# Tuning a nanobody against a Paracoccaceae DUF995 protein

The target was a DUF995 domain-containing protein from Paracoccaceae. The site combined aromatic and aliphatic side chains on its strands with an arginine, a lysine, a small stretch of helix and several acidic loops.

Target sequence: MRALVALALLPGSALAETPLSAAEFEARSTGRTMTYARDGAVWGREQYLADRRVIWAFEGEACKYGAWQEPQPGLICFAYDDAPQDPSCWRFFDRSGKLFAQSEAAPEAGMLAVVEETPKGMVCGGLGA

Starting nanobody: QVQLVESGGGSVQAGGSLRLSCAASGQFLRFNLVGWFRQAPGKEREGVAALRIIDGKTYYADSVKGRFTVSLDNAKNTVYLQMNSLKPEDTALYYCAAARKPGFFTFDNGKYDYWGQGTQVTVSA

Structure prediction before any mutation:
């Protein structure tokens, strides 16, 4: 009965971090509006809707509408209506409940961090400022 | 205060190549956008290429797509503009510019906070 814990290989402690799957990301994000920051400065906000739809706004700019997909395991790609053929692809990491996003194309540039979450929708009638 | 310094300009025959460099007193990784602009005599300054730092996306004017490439070398803290298949109409003073402000404004001159002095590129027929 005391089988040794060879199963402790589950990577919950992620030094070689595993990004969130689409299912994990969807569960974590849908119904939330998340504020992303870079180096302590607000970068923008994204509202996550049903059916993987999104509303994005850079700080001080108008909203963009789009959707995300997982074209490869652990890669979350956003396409917005103003540039539908130019997706932006990210890996998302949960570090003790805090969410981080790293660009696939420029991982050395660092990560965006989610610094605020709310169930309230974005206001898009003017700039989100 | 960040200062930008371009180098690598010069004279070249049509069909040739040049690589421009932009050095900064601060780290390029801390910007939102780095762009290359050019101004020919008697013309308005126009955007040529831009790099969005956080996600590595690149943007090009239609007149240079497929010929020019913008890139960042983090180890050297240097942004490059590789210019291939040069044409006489590429003759201009080329400027490096950088912006910290987040947003999507690839070639909006007024949104770039820091500018270099420019480096001359002359392409002879």
């Amino acid at each position: 009965m005391r089988a040794l814990v060879a199963l402790a290989l589950l990577p919950g402690s992620a030094l070689a971090e595993t990004p969130l799957s689409a299912a994990e990301f969807e569960a974590r994000s849908t119904g939330r509006t998340m504020t992303y920051a870079r180096d302590g400065a607000v970068w923008g906000r994204e509202q996550y809707l049903a059916d993987r739809r999104v509303i994005w706004a850079f700080e001080g700019e108008a909203c963009k509408y789009g959707a995300w997909q997982e074209p490869q395991p652990g890669l979350i790609c956003f396409a917005y209506d103003d540039a539908p053929q130019d997706p932006s692809c990210w890996r998302f990491f949960d570090r003790s409940g805090k969410l981080f996003a790293q660009s696939e194309a420029a991982p050395e540039a660092g990560m965006l961090a989610v610094v605020e979450e709310t169930p309230k929708g974005m206001v898009c009638g003017g700039l989100g400022a | 205060q960040v200062q930008l310094v371009e180098s690598g300009g010069g004279s070249v025959q049509a069909g040739g190549s040049l690589r421009l460099s932009c050095a900064a007193s601060g780290q390029f990784l801390r910007f939102n956008l780095v762009g290359w602009f050019r101004q020919a005599p008697g013309k308005e300054r126009e955007g040529v290429a831009a790099l969005r730092i956080i996600d590595g996306k690149t943007y090009y004017a239609d007149s240079v797509k497929g010929r020019f490439t913008v890139s960042l070398d983090n180890a050297k803290n240097t942004v490059y503009l590789q210019m291939n298949s040069l044409k006489p109409e590429d003759t201009a003073l080329y400027y490096c510019a950088a912006a910290r402000k987040p947003g999507f404004f690839t070639f909006d001159n007024g949104k770039y906070d820091y500018w270099g002095q420019g480096t001359q590129v002359t392409v002879s027929a």

All structures and binding effects described here were computed, and none was measured. Numbering runs sequentially along each chain rather than by an antibody scheme. Substitutions were always in the binder, and each design was made from and compared with the parent sequence, meaning the best one up to that point.

## 1. F31S and F105I

In CDR1, the binder's Phe31 hydrogen-bonded through its backbone to target Arg38, while in CDR3 its Phe105 only grazed target Glu61. With both replaced, the design ranked about the same, and the parent sequence was kept.

Ser31 preserved the backbone bond, and Ile105 made no lasting contact. Neither ring seemed to contribute much, as might be expected when a contact is marginal or uses only the main chain.

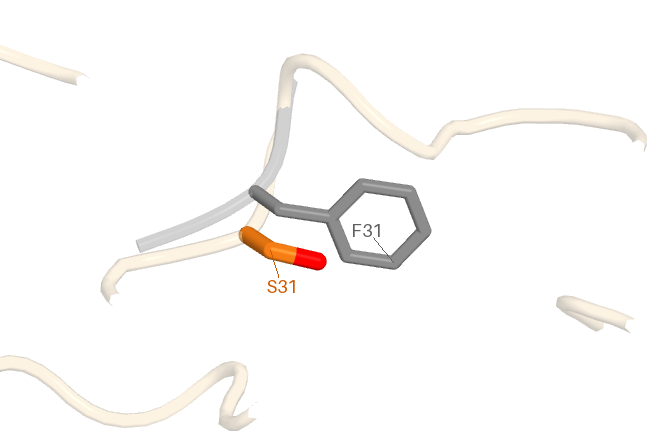
F31S, with the old side chain gray and the new one orange; target residues, blue in the close-ups, are too distant to be drawn here. These views use one predicted model apiece and draw its polar contacts as dashes; only those that persist from model to model count as bonds in the text.

## 2. N32S and F104W

The binder's Asn32 rested against target Trp43, and its Phe104 against target Phe58. The predicted gain was large, and both substitutions were carried forward.

Ser32 still met target Trp43. Trp104 spread across target Trp56, Phe58, Glu61 and Lys64 and hydrogen-bonded to the backbone of target Ala62. An indole offers more surface than a phenyl ring, plus an NH donor, which plausibly helped, although neither substitution was tested alone.

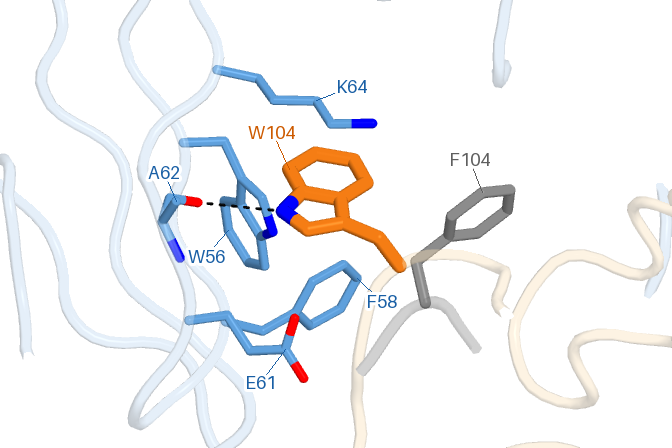
F104W beside target Trp56, Phe58, Glu61, Ala62 and Lys64.

## 3. S32I and K111Y

In the parent sequence, Ser32 lay against target Trp43, and Lys111 in CDR3 formed a salt bridge with target Glu61. This design was predicted to bind far worse.

The pose shifted: Ile32 met target Phe58, Tyr111 found no stable partner, and the binder's Leu29 and Arg30 lost their bonds to target Arg38 and Asp39. Either the branched bulk at 32 or the missing charge at 111 could have unsettled the fit.

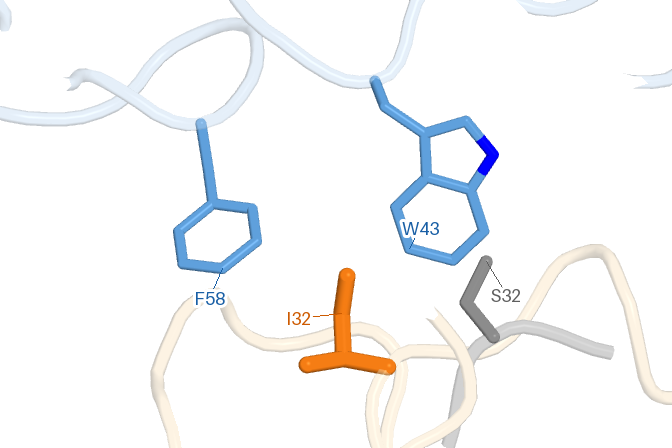
S32I with target Trp43 and Phe58.

## 4. D55N

Asp55, in the binder's CDR2, hydrogen-bonded to target Ser88 and leaned on target Trp90. Changing it to the amide had a negative predicted effect, so Asp55 stayed.

Asn55 kept both contacts, while the binder's Trp104 lost touch with target Glu61. The contacts do not clearly explain the loss. Since Asp and Asn are nearly the same shape, the charge may have mattered, perhaps because a carboxylate is the stronger hydrogen-bond acceptor.

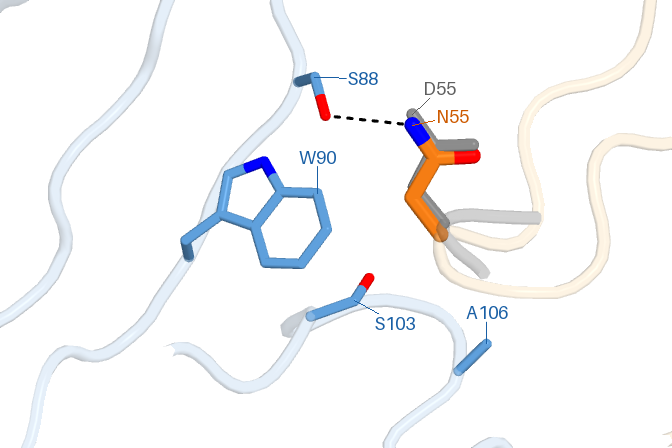
D55N among target Ser88, Trp90, Ser103 and Ala106.

## 5. I53L and I54T

The binder's Ile53 only skimmed target Arg38, Ala106 and Ala109, whereas its Ile54 nestled among target Arg38, Trp43, Trp90, Ala109 and Leu112. The pair ranked far worse and was dropped.

Leu53 remained peripheral. Thr54 still touched target Arg38 and Trp43 and hydrogen-bonded to the latter, but lost the rest of the patch. A small polar residue probably covered this greasy surface poorly, though a cost from I53L cannot be excluded.

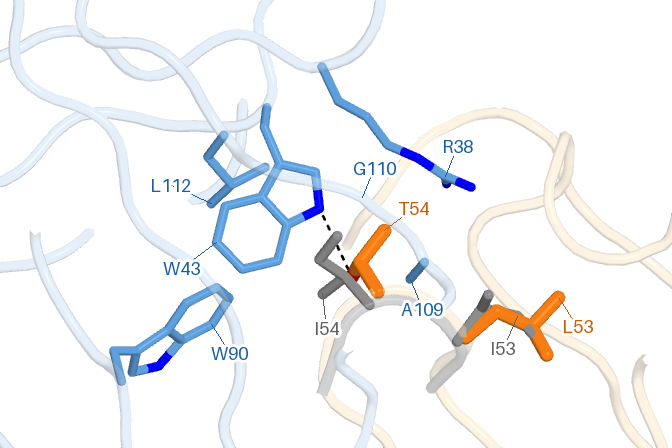
I54T and I53L with target Arg38, Trp43, Trp90, Ala109 and Leu112.

## 6. I54M

Here Ile54, seated in that same largely hydrophobic patch, was replaced alone. By the model, the design was more likely to bind, and it became the parent sequence.

Met54 gave up target Trp90 and reached target Met111, retaining its other partners. Methionine is longer than isoleucine, unbranched and flexible, so it probably followed the contour of the patch better while staying nonpolar.

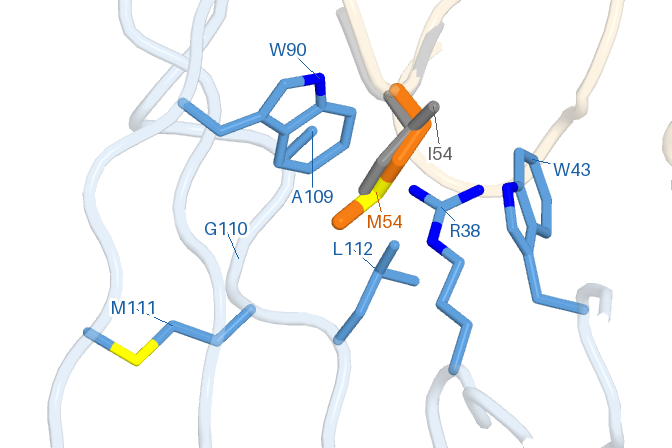
I54M among target Arg38, Trp43, Trp90, Ala109, Met111 and Leu112.

## 7. L29F and M54I

The binder's Leu29 made a backbone hydrogen bond to target Arg38 and lay against the target's helical Glu108 and Ala109; its Met54 occupied the hydrophobic patch. A large predicted loss followed, and neither substitution was kept.

Ile54 resumed its earlier contacts. Phe29 held the backbone bond but lost the helix. The loss looked larger than simply undoing design 6, suggesting that a rigid ring fitted the helix less well than an aliphatic side chain.

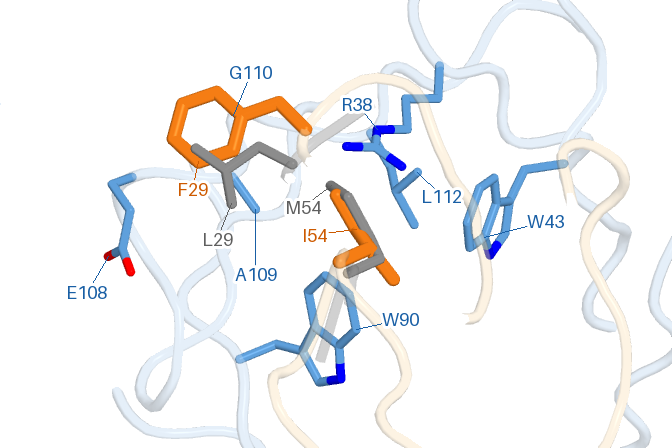
M54I and L29F with target Arg38, Trp43, Trp90, Glu108, Ala109 and Leu112.

## 8. F31K and I53D

Both binder positions bordered target Arg38, Phe31 through its backbone bond and Ile53 through a glancing contact. The design ranked worse, leaving the parent sequence in place.

Asp53 gained a salt bridge and a backbone bond to target Arg38, and Lys31 met target Trp43. However, the pose shifted, and the binder's Leu29 lost both its backbone bond and its helix contacts. The new ion pair apparently did not repay what was displaced.

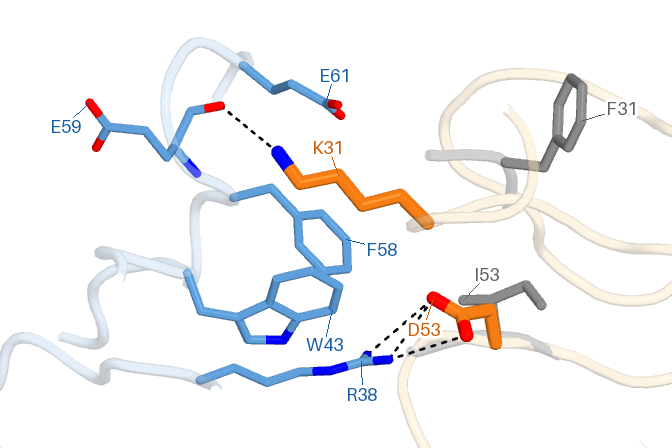
F31K and I53D, with the old binder overlaid on the new pose, near target Arg38, Trp43, Phe58 and Glu61.

## 9. K57T

Lys57 in the binder's CDR2 formed a salt bridge with target Asp86, hydrogen-bonded to the backbone of target Pro87 and touched target Ser88. The predicted effect of threonine was strongly negative, and lysine was retained.

The model could no longer place the nanobody reliably, so no new contacts could be assigned. Threonine is short and neutral, and probably could not replace a long cationic tether to this acidic loop.

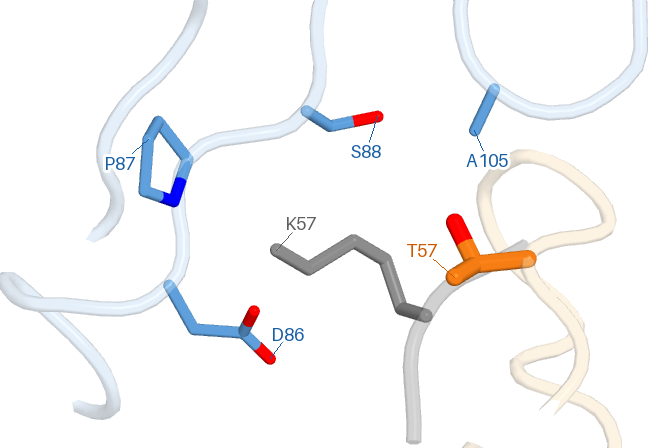
K57T with target Asp86, Pro87, Ser88 and Ala105.

## 10. G103N

Gly103 in the binder's CDR3 made only faint contact with target Phe58 and Glu61. With asparagine there, the nanobody was predicted to bind much worse, so glycine stayed.

Asn103 just brushed target Phe58, and the binder's Met54 lost target Met111. Such small changes hardly explain the result. Glycine permits backbone angles that other residues disfavor, and the loop may have needed that freedom or simply the space.

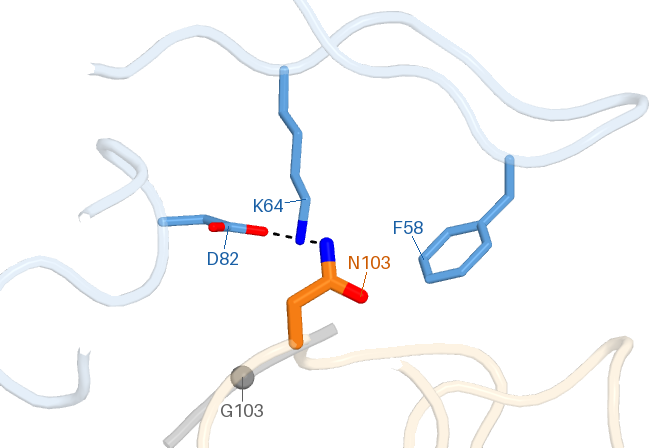
G103N, with the old binder overlaid on the new pose, near target Phe58, Lys64 and Asp82.

## 11. G103I and K111E

The binder's Gly103 sat at the edge of target Phe58 and Glu61, and its Lys111 paired with that glutamate. This combination ranked far worse and was discarded.

Neither new residue held a contact. The pose shifted, bringing the binder's Arg52 to target Asp86 and detaching its Leu29. Crowding the loop and placing an acid near target Glu61 were both plausible costs, but could not be separated.

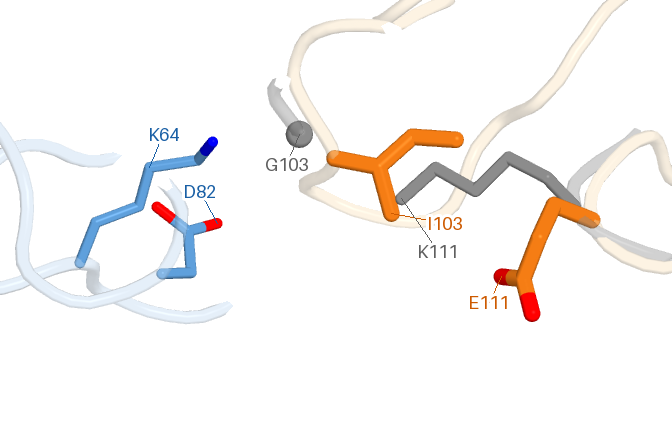
G103I and K111E, with the old binder overlaid on the new pose, near target Lys64 and Asp82.

## 12. K57F

This substitution put an aromatic ring in place of Lys57, the binder's link to target Asp86, Pro87 and Ser88. The model judged the design far less likely to bind, and the parent sequence stood.

As with threonine, no dependable binding arrangement emerged. The failure of both a small polar residue and a large nonpolar one suggested that lysine's charge and reach mattered more than bulk.

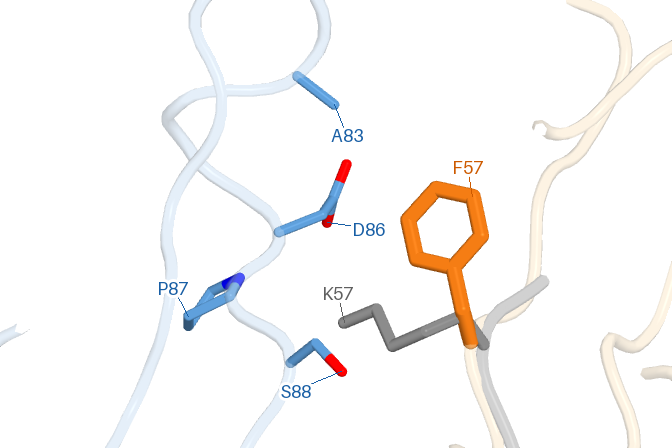
K57F with target Ala83, Asp86, Pro87 and Ser88.

## 13. M54F and D55H

The binder's Met54 filled the patch around target Trp43 and Leu112, while its Asp55 engaged target Ser88 and Trp90. The predicted loss was large, and both substitutions were rejected.

Phe54 made broad contact, adding target Trp90, Ser103 and Gly110 while losing target Met111. His55 left its former partners for target Phe58, and the binder's Trp104 lost its bond to target Ala62. Wider contact at one position apparently could not offset disruption elsewhere.

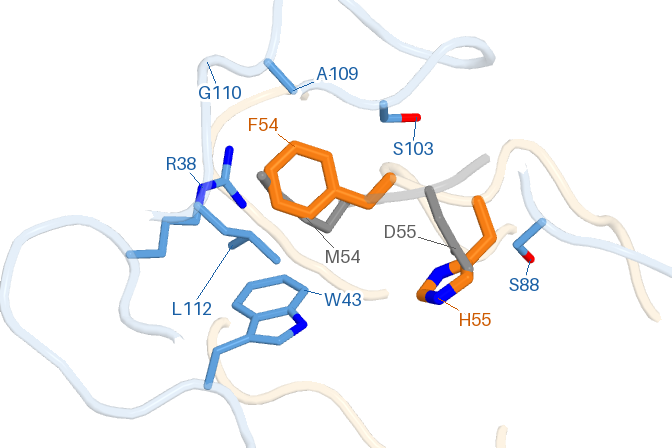
M54F and D55H with target Arg38, Trp43, Ser88, Ser103, Gly110 and Leu112.

## 14. G56E

Gly56 in the binder's CDR2 scarcely reached target Ala106. The glutamate design ranked far worse and was not kept.

Glu56 formed a salt bridge with target Arg38 and rested on target Ala106, but the nanobody had docked differently. The original arrangement may have depended on glycine's small size or flexibility. As in design 8, a new salt bridge to this arginine came with a changed pose.

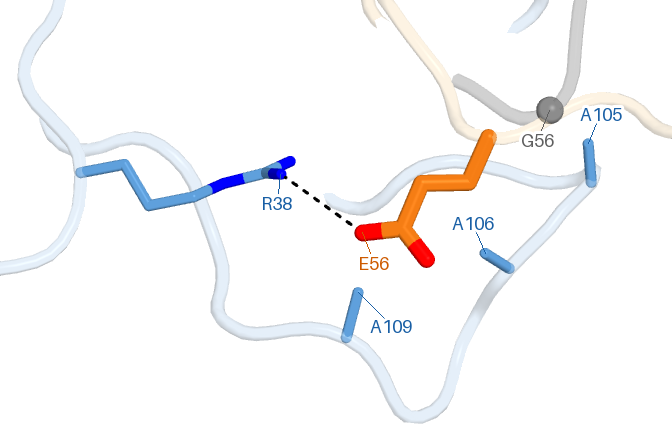
G56E near target Arg38, Ala105, Ala106 and Ala109.

## 15. R30N and I53Y

The binder's Arg30 paired with target Asp39, and its Ile53 lay loosely by target Arg38, Ala106 and Ala109. Predicted binding was far worse, so neither substitution advanced.

Asn30 had no persistent contact, and Tyr53 settled on target Trp43 in a shifted pose that pulled the binder's Leu29 from its partners. The lost salt bridge may have loosened CDR1, or the new ring may have drawn CDR2 out of place.

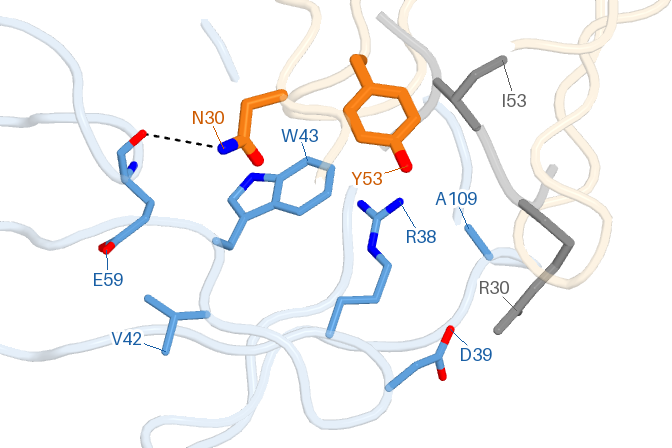
I53Y and R30N with target Arg38, Asp39, Val42, Trp43 and Ala109.

## 16. R52Y and W104Y

The binder's Arg52 lay on target Phe58. In this parent sequence, Trp104 touched target Trp56, Phe58, Lys64 and Tyr80 and bonded to the backbone of target Ala62. The predicted effect was strongly negative, and the parent sequence remained.

Tyr52 lost steady contact, while Tyr104 covered target Phe58, Glu61 and Lys64 without the backbone bond. The binder's Asp55 and Lys111 also lost their polar links to target Ser88 and Glu61. The damage thus seemed distributed, and either substitution could have caused it.

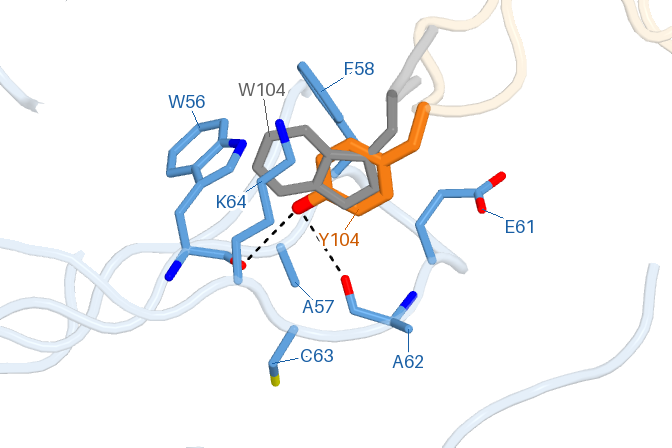
W104Y beside target Trp56, Phe58, Glu61, Ala62 and Lys64.

## 17. L29I and W104D

The binder's Leu29 connected target Arg38 with the helix at Glu108 and Ala109, while its Trp104 covered the area around target Phe58 and Lys64. The design was predicted to bind better, and both substitutions were kept.

Ile29 preserved leucine's contacts. Asp104 still touched target Phe58, made a backbone hydrogen bond to target Glu61 and formed a salt bridge with target Lys64. There were possible costs: it sat near the target's acidic Glu61 and Asp82, the binder's Arg52 approached target Lys64, and its Lys111 lost its salt bridge. The new polar contacts may have outweighed these, or isoleucine may have fitted the helix better; neither substitution was isolated.

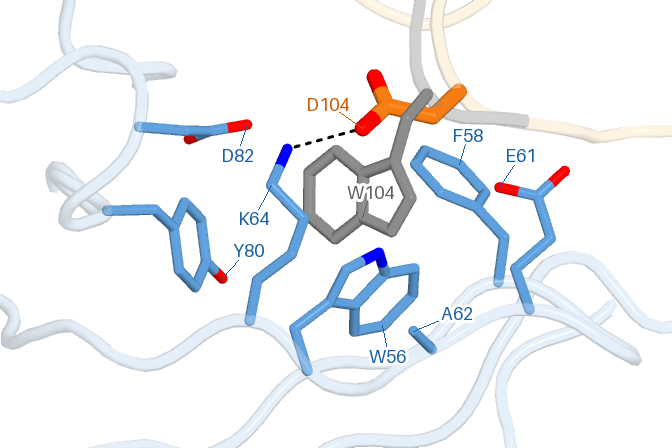
W104D among target Trp56, Phe58, Glu61, Lys64, Tyr80 and Asp82.

## What this target wants from a binder

Design 17 was the best overall. It carried L29I, N32S, I54M and F104D relative to the start, ranked far better than that starting sequence, and had a confidently predicted interface.

Final sequence: QVQLVESGGGSVQAGGSLRLSCAASGQFIRFSLVGWFRQAPGKEREGVAALRIMDGKTYYADSVKGRFTVSLDNAKNTVYLQMNSLKPEDTALYYCAAARKPGDFTFDNGKYDYWGQGTQVTVSA

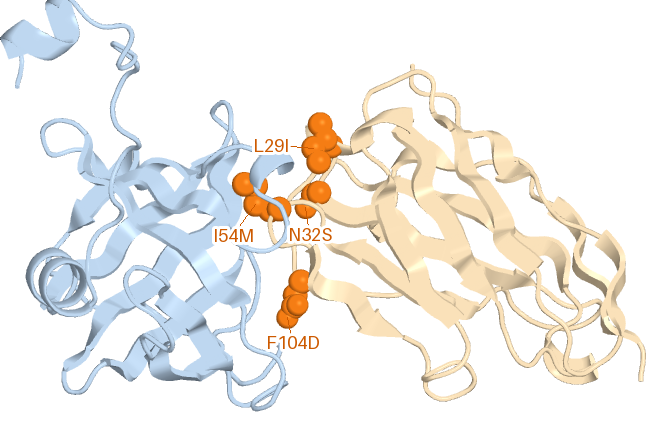
The whole final complex, with the target pale blue, the binder pale orange and side chains that differ from the start as orange spheres.

The clearest evidence came from single substitutions in CDR2. The predictions favor flexible, nonpolar Met54 in the patch around target Trp43, Met111 and Leu112, acidic Asp55 beside target Ser88 and Trp90, and long, cationic Lys57 against target Asp86.

Elsewhere the preferences are less certain, because they rest mostly on paired substitutions. In CDR1, the predictions favor an aliphatic residue at 29 against the target helix, Arg30 opposite target Asp39, a small residue at 32, and intact backbone bonds to target Arg38. At binder position 104, both tryptophan and aspartate appeared in improved designs, each combining contact with target Phe58 and Lys64 with a polar bond.

The predictions argue against replacing the binder's Gly56 or Gly103, removing the charge at 55 or 57 and, more tentatively, putting a polar or aromatic residue at 54. They also disfavor new contacts gained by pulling CDR1 away from target Arg38 and the helix.